Scientist: The target is the addiction module antidote protein HigA from Capnocytophaga, possibly a single domain of it.
Target sequence: MARKKLTPFIATTPGEVLKDELIERGLTVTELSSFMGIAPSYIDDIINAKNSIDASIALSLEKALEIPAIFWLNLQSQYDLDSRNIKQKQSIEERDLVLCE
Starting antibody, heavy chain (HC) and light chain (LC), each numbered straight along its own sequence: VH: QVQLVQSGAEVKKPGSSVKVSCKASGGSSSFNIVSWVRQAPGQGLEWMGGILRTLGKTNYAQKFQGRVTITADESTSTAYMELSSLRSEDTAVYYCARLLRDDDSDSYSSNYGRFIWGQGTTVTVSS VL: QSALTQPASVSASPGQSITISCTGTSSDGGTLYGVSWYQQHPGKAPKLLIFDVSNRPSGVSHRFSGSKSGNTASLTISGLQAEDEADYYCSSLESNPRMVFGTGTKVTVL

Computed backbone of the complex, before any changes:
Amino acid sequence: MARKKLTPFIATTPGEVLKDELIERGLTVTELSSFMGIAPSYIDDIINAKNSIDASIALSLEKALEIPAIFWLNLQSQYDLDSRNIKQKQSIEERDLVLCE
Amino acid sequence: QVQLVQSGAEVKKPGSSVKVSCKASGGSSSFNIVSWVRQAPGQGLEWMGGILRTLGKTNYAQKFQGRVTITADESTSTAYMELSSLRSEDTAVYYCARLLRDDDSDSYSSNYGRFIWGQGTTVTVSS
Amino acid sequence: QSALTQPASVSASPGQSITISCTGTSSDGGTLYGVSWYQQHPGKAPKLLIFDVSNRPSGVSHRFSGSKSGNTASLTISGLQAEDEADYYCSSLESNPRMVFGTGTKVTVL
């Protein structure tokens, strides 16, 4: 019986963390984007994991939320790693199912 | 439905200070972003500064840095702008403008850039 | 940037259409965010006509419309009426949280 590798079943997105911060602070996407001087749709896309957080956005988030830019960049890096590992695991499992059939 | 009511007109001497209030009433009284804008006679609109209340953040135009203080009191739904070391060129109408708030913090809103303005407060600086 | 550029004045006869431009000064195609347009009659506070480039608040006539192309926003007033005679200002939000206003346009109805 083959042992399965331990990987997370889902990756926590930086957008989920950002959304939780907004709720905790009572701050809307429109208000954050107005303070940061960027389009609200860009923030919304980060929240929905359609865009990643780069250094420029991380610095702007630090200025707005007083959370260090490196925190956001580390979250993004961890998400990218976890997403790659989950895709590898799913690809291996699908290949094993086809070979057994 | 939300209305912004500002304090009344003031006449001031050079070197003194003025503090203008801006109170929200009617509808929802919740506010977060408030900007202060002035207009000298025959001139255009000039941004002075603003506050993002929930983050405790203020930002001032460089021209007014050191002379302007913007504060907010959520319990009374009132924002304040204080301008010190008044000069005759500070004679203007002073407006507060409040960004209309969304109900949903996890999506962007069609209210981006949608400000509600107070009626204005005339400040006259003369010797 | 301290101001957005608008024409100083525009005039037309009743029933005609006019367009007022609002141009940023950024050479790299600086983005006008949250573009709004205000109408101001003498002695009155500015009235919001358009926000976020093209959105019209309820109660504002459909004769007012907004658009943007590159670093230039435009307000169009169709079916010009006498009561449209006023000053018009554009505004935008900057990347460092600040409102930037246009230089203002006086509209005259002939």
Every structure and every outcome we discuss here is a computer prediction; none of it has been measured at the bench.

Scientist: I'm planning to introduce HC G56D and HC R101P together, one in CDR-H2 and one in CDR-H3. What happens to binding?

Colleague: Binding is predicted to decrease, so the working design stays as it is. R101 bonds to the backbone of the target's G26 and forms a salt bridge with its E31. G56 has no steady contact. The variant gives no reliable pose, but P cannot supply R's positive charge, which probably hurts opposite E31. What G56D adds is unclear.

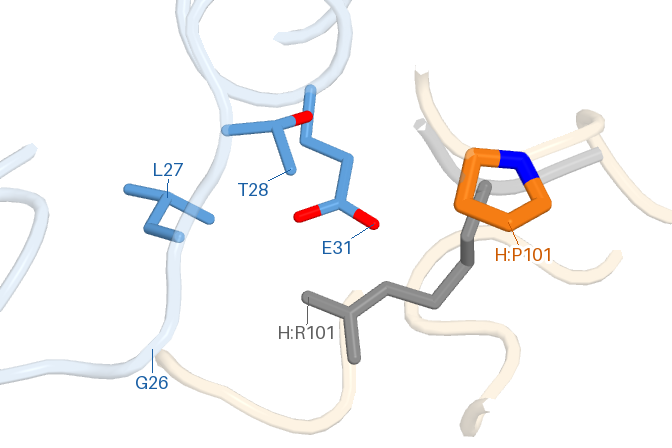
HC R101P near target residues G26, L27, T28 and E31, with the old side chain in gray, the new one in orange and the target in blue. Here and below, any dashes link polar atoms that lie close in one sampled model; the description keeps to bonds found in a majority of the models.

Scientist: Hypothetically, would HC T54H plus HC Y112K make this binder worse at binding the target or better?

Colleague: Much worse, by prediction, and neither mutation is kept. Y112, in CDR-H3, packs against the target's T30, S34 and P40 and bonds to the backbone of I38. T54, in CDR-H2, only grazes R25, G26 and L27. K is charged and has no aromatic ring, so losing Y112's packing is a likely cause, though the pair was not separated.

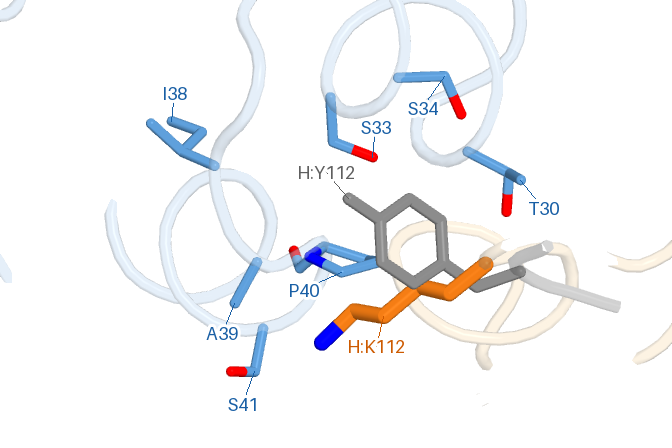
HC Y112K laid onto the earlier design's pose, near target residues T30, S33, S34, I38 and P40.

Scientist: I would be grateful to learn whether the variant with HC K57Y and HC D102Q is expected to keep, gain or lose binding to the target.

Colleague: It is likely to lose a great deal of binding, so the working design is unchanged. K57, in CDR-H2, forms a salt bridge with the target's E66, bonds to the backbone of K63 and lies against F35 and A64. D102, in CDR-H3, bonds to T30 and packs on T28. Both mutations remove a charge, and for K57 that probably costs the pairing with E66. The two effects can't be told apart.

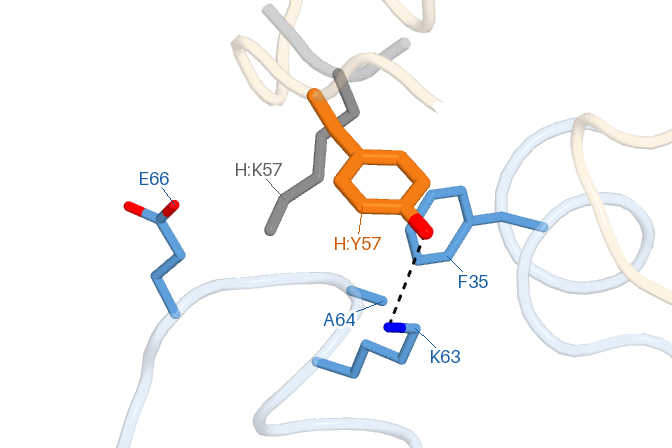
HC K57Y near target residues F35, K63, A64 and E66.

Scientist: Sort HC Y112D with LC E94T into one of three bins: stronger binder, weaker binder, or no change.

Colleague: Weaker binder, according to the model, and the working design stands. Y112 has the packing and the I38 backbone bond already described, while E94, in CDR-L3, merely brushes the target's G37. D is small and charged, a poor stand-in for an aromatic ring beside P40. That is an inference, since E94T came along too.

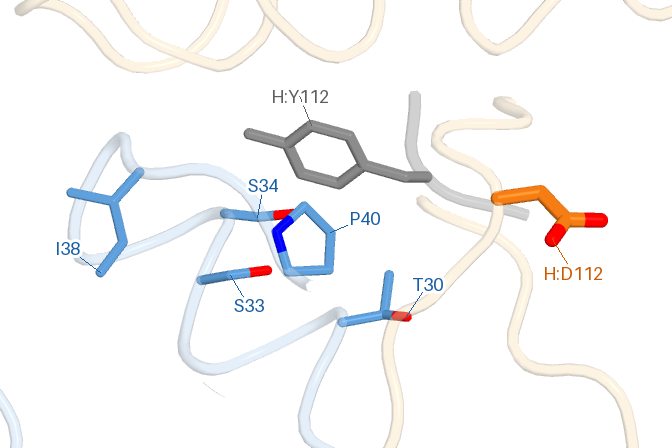
HC Y112D laid onto the earlier design's pose, near target residues T30, S33, S34, I38 and P40.

Scientist: Does combining HC S109K with LC S95L do anything to binding at all?

Colleague: Yes, it is predicted to weaken it greatly, and both mutations are dropped. S109, in CDR-H3, lightly touches the target's T30; S95, in CDR-L3, lightly touches F35, M36 and G37. Neither contact is strong enough to explain so large a loss. Both replacements are bulkier, so crowding is possible, but no dependable pose shows it.

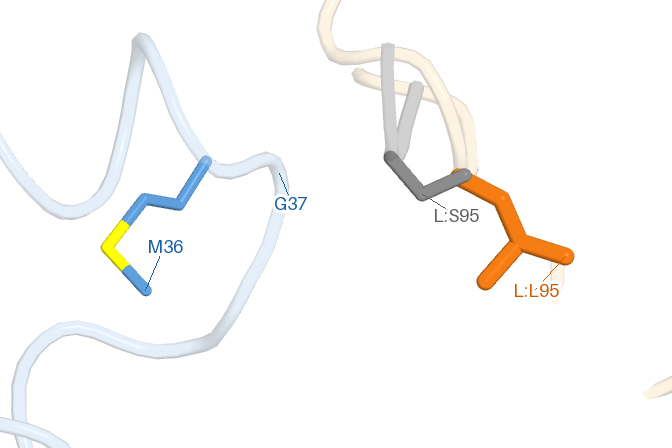
LC S95L laid onto the earlier design's pose, near target residues M36 and G37.

Scientist: I'm planning to introduce HC N32T, in CDR-H1, and HC S109G, in CDR-H3. What happens to binding?

Colleague: Binding is expected to decrease, and the working design doesn't move. N32 packs against the target's E31 and hydrogen-bonds to it, whereas S109 has only its slight touch on T30. T is shorter than N and may not hold E31 as well. With no trustworthy pose and two mutations at once, that stays tentative.

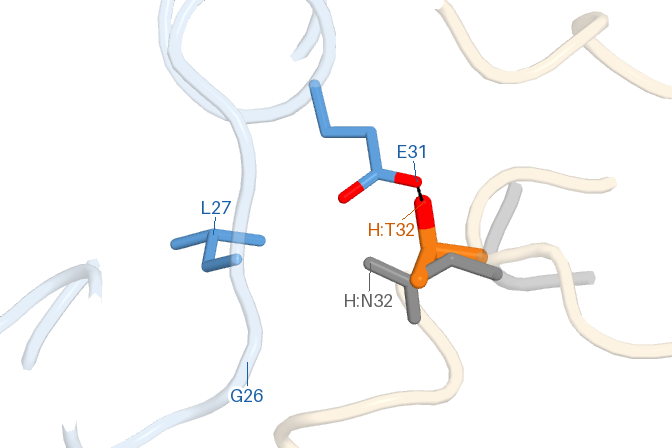
HC N32T near target residues G26, L27 and E31.

Scientist: Hypothetically, would HC Y108S plus LC G30R make this binder worse at binding the target or better?

Colleague: Better, by prediction, and both mutations join the working design. In CDR-H3, Y108 packs on the target's P40 and D44, and S108 gives that up. In CDR-L1, G30 touches nothing steadily, while R30 bonds to the backbone of M36. HC Y112 also gains packing on S33. The new R30 bond may outweigh the lost packing, but the mutations weren't tested apart.

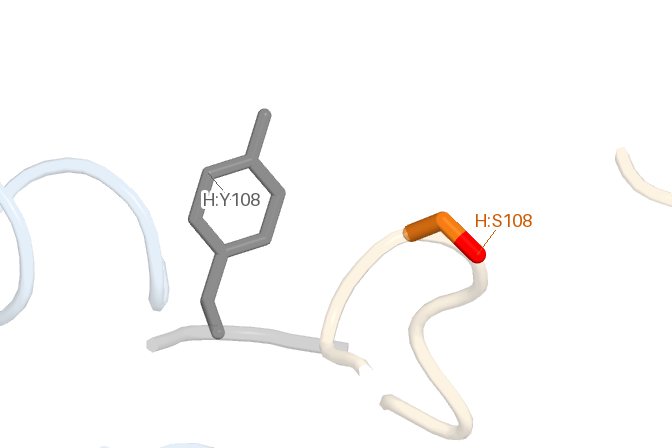
HC Y108S, with the old binder laid onto the new pose; no target residue lies close enough to be drawn.

Scientist: I would be grateful to learn whether the variant with HC N111G and LC Y33F is expected to keep, gain or lose binding to the target.

Colleague: It is likely to gain binding, and both mutations are carried forward. At CDR-L1, Y33 packs on the target's A39; F33 packs on G37, I38 and A39. At CDR-H3, residue 111 just skims T30 either way. F is less polar than Y, which probably suits I38 and A39. HC Y112 loses its bond to the I38 backbone, yet the prediction still improves.

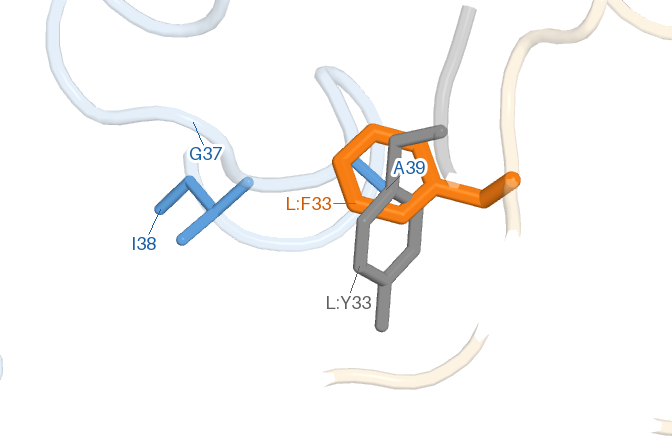
LC Y33F near target residues G37, I38 and A39.

Scientist: Sort HC S107Y with HC G111N into one of three bins: stronger binder, weaker binder, or no change. The second would restore the original N.

Colleague: Weaker binder, and by a wide predicted margin, so G111 stays for now. This is a puzzle: Y107, in CDR-H3, packs on the target's K19, V29 and I47, where S107 hardly reached V29, and HC Y112 regains its I38 backbone bond. LC P97 loses packing on S34, but that seems too little to account for the drop. The contacts don't explain it.

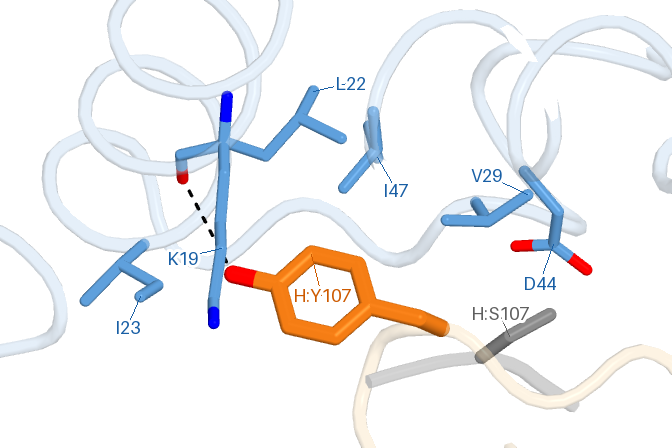
HC S107Y near target residues K19, L22, I23, V29, D44 and I47.

Scientist: Does pairing HC S30P with HC R101G do anything to binding at all?

Colleague: Yes, the model has it weakening binding severely, and the working design is kept. S30, in CDR-H1, makes no steady contact. R101 still holds the target's E31 by a salt bridge and G26 through its backbone. G has no side chain to do either, which fits the earlier loss with R101P. S30P could contribute as well.

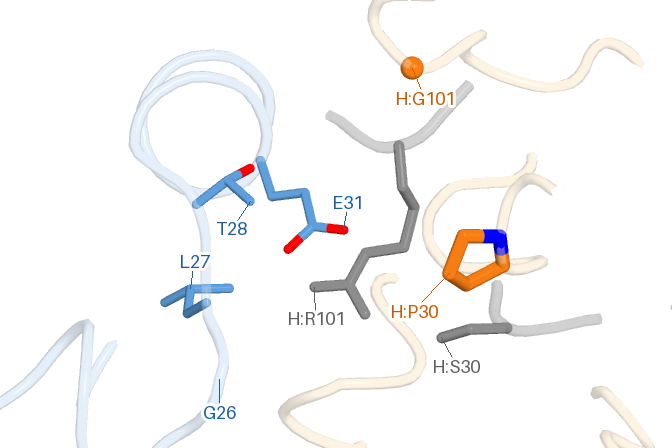
HC R101G and HC S30P near target residues G26, L27, T28 and E31.

Scientist: I'm planning to introduce HC G111N again, this time with LC P97M in CDR-L3. What happens to binding?

Colleague: Binding is predicted to increase, and both mutations enter the working design. M97 keeps P97's packing on the target's F35 but not on S34, and HC L52 gains packing on L27. N111 grazes T30 just as G111 did. M is a longer, flexible, nonpolar side chain, which may suit F35, though the contact changes are modest.

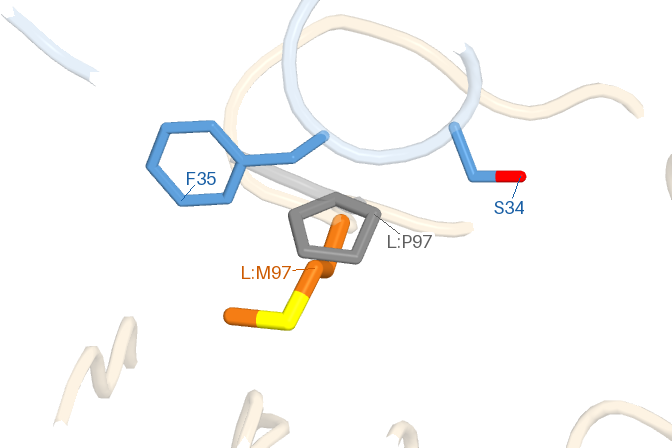
LC P97M near target residues S34 and F35.

Scientist: Hypothetically, would LC E94I plus LC N96Q, both in CDR-L3, make this binder worse at binding the target or better?

Colleague: Far worse, by prediction, and neither is adopted. N96 shares a backbone-to-backbone hydrogen bond with the target's F35, and E94 lightly touches S34 and G37. In the variant, neither position has a steady contact, the whole pose shifts, and HC Y112 loses its packing on S34. Q is larger than N and may disturb the loop, but E94I could equally be responsible.

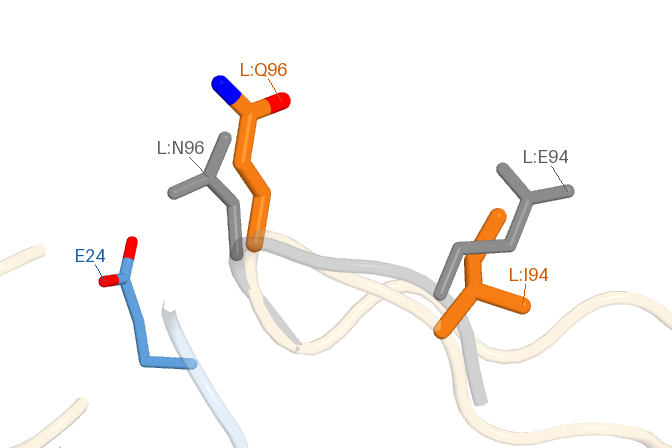
LC N96Q and LC E94I, with the old binder laid onto the new pose, near target residue E24.

Scientist: I would be grateful to learn whether the variant with HC K57L and LC R30I is expected to keep, gain or lose binding to the target.

Colleague: It is likely to lose binding, so K57 and R30 both remain. L57 still packs on the target's F35 but drops the salt bridge with E66 and the bond to the K63 backbone. R30 now only brushes G37, I38 and S56, and I30 has no steady contact. Losing K57's positive charge is the likelier cost, as K57Y also suggested.

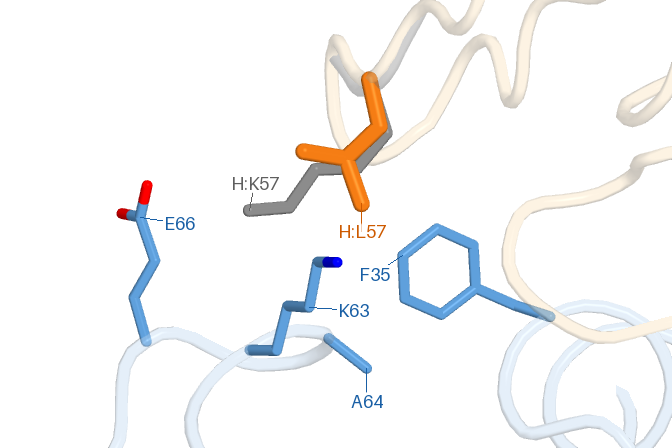
HC K57L near target residues F35, K63, A64 and E66.

Scientist: Sort HC L52D with HC Y112L into one of three bins: stronger binder, weaker binder, or no change.

Colleague: Weaker binder, with a large predicted drop, and the working design holds. L52, in CDR-H2, packs on the target's L27 and F35, and Y112 packs on S33, S34 and P40. D puts a charge among nonpolar neighbours, and L lacks the aromatic ring. Either could do harm, and this pairing can't say which matters more.

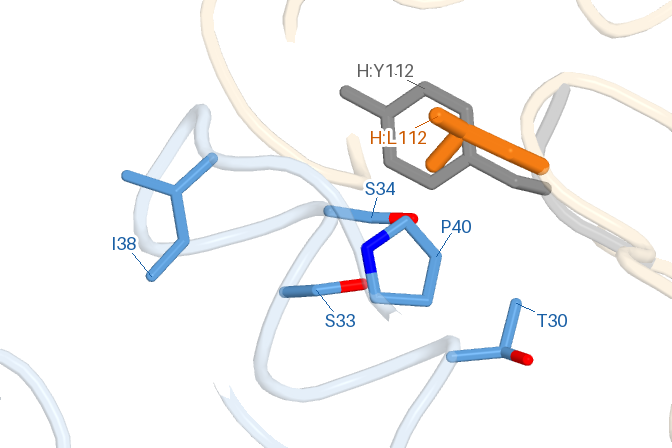
HC Y112L laid onto the earlier design's pose, near target residues T30, S33, S34, I38 and P40.

Scientist: Does HC N32F together with HC K57L do anything to binding at all?

Colleague: Yes, it is modelled as weakening it badly, and both are rejected. F32 only skims the target's E31, where N32 bonded and packed. L57 again keeps F35 but loses E66 and the K63 backbone, and HC L55 comes away from L27. F cannot hydrogen-bond to E31 through its side chain, so two polar anchors probably go at once.

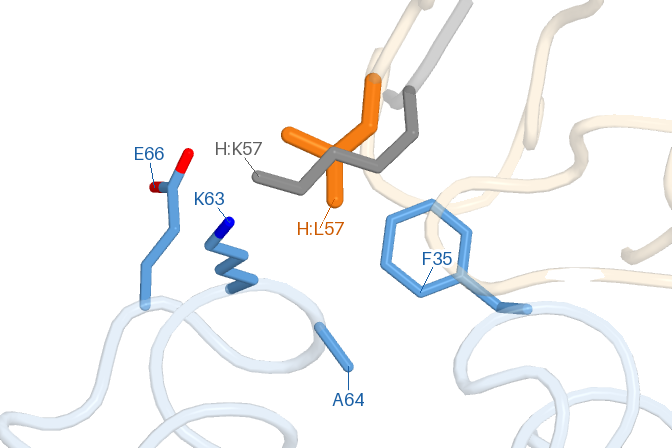
HC K57L near target residues F35, K63, A64 and E66.

Scientist: I'm planning to introduce HC N32R and LC F33P. What happens to binding?

Colleague: Binding is predicted to decrease, and the working design is untouched. R32 does form a salt bridge with the target's E31 and a bond to the G26 backbone, but HC R101 loses those same two contacts, so little is gained. Meanwhile P33 barely reaches G37 and leaves I38 and A39. Losing F's aromatic packing is a plausible reason.

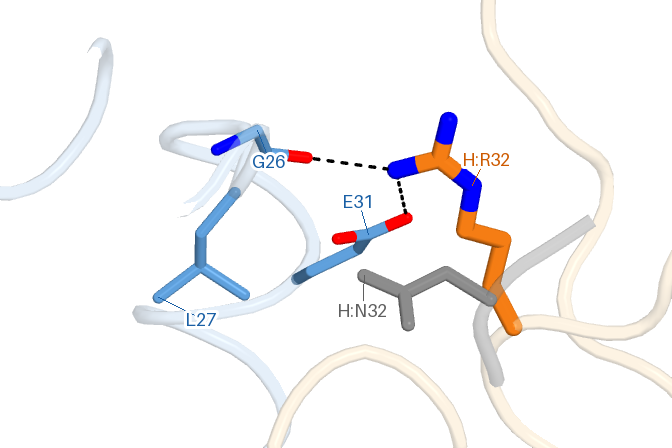
HC N32R near target residues G26, L27 and E31.

Scientist: Hypothetically, would HC I33V plus HC Y112H make this binder worse at binding the target or better?

Colleague: Better, by prediction, and both mutations are carried forward. V33, in CDR-H1, packs on the target's E31 as I33 did. H112 keeps P40 but gives up S33 and S34, and HC L52 loses F35. In exchange, LC N96 and M97 gain backbone-to-backbone bonds with S34. H is still aromatic, unlike K, D or L, which may be why it is tolerated.

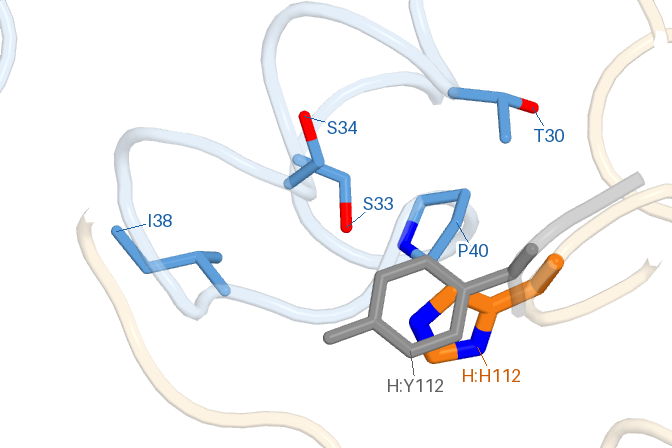
HC Y112H near target residues T30, S33, S34, I38 and P40.

Scientist: Which design ends up best?

Colleague: This last one, predicted to bind far better than the start. It carries HC I33V, Y108S and Y112H with LC G30R, Y33F and P97M; HC 111 is back to its original N.
Final design: VH: QVQLVQSGAEVKKPGSSVKVSCKASGGSSSFNVVSWVRQAPGQGLEWMGGILRTLGKTNYAQKFQGRVTITADESTSTAYMELSSLRSEDTAVYYCARLLRDDDSDSSSSNHGRFIWGQGTTVTVSS VL: QSALTQPASVSASPGQSITISCTGTSSDGRTLFGVSWYQQHPGKAPKLLIFDVSNRPSGVSHRFSGSKSGNTASLTISGLQAEDEADYYCSSLESNMRMVFGTGTKVTVL

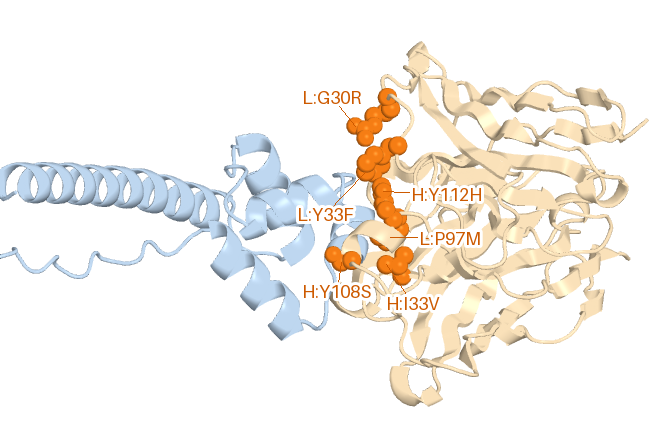
The whole final complex, with the target in pale blue, the binder in pale orange and the side chains that differ from the start as orange spheres.

Scientist: So what does this target want from a binder?

Colleague: The predictions favor positive charge at two places: HC R101 facing the target's E31 and G26, and HC K57 facing E66 and K63. Every variant that removed either charge was predicted to be worse, though always alongside another mutation. HC N32 is best left as a small polar residue on E31; T, F and R all came out in weaker variants.

Between those anchors, they favor nonpolar side chains: HC L52 and L55 on L27, LC M97 on F35, and LC F33 on G37, I38 and A39. At HC 112, beside P40, an aromatic ring looks important: Y and H appear in the good designs, while K, D and L do not. The CDR-L3 backbone should stay free to bond with S34 and F35.

What to avoid, on these predictions, is swapping HC K57 for a neutral residue, even one that still packs on F35, putting P at LC 33, or disturbing LC 94 to 96. Extra contact is no guarantee either: HC Y107 touched more of the target in a variant predicted to be much worse. Since mutations were always paired, each of these lessons is a lead to test singly.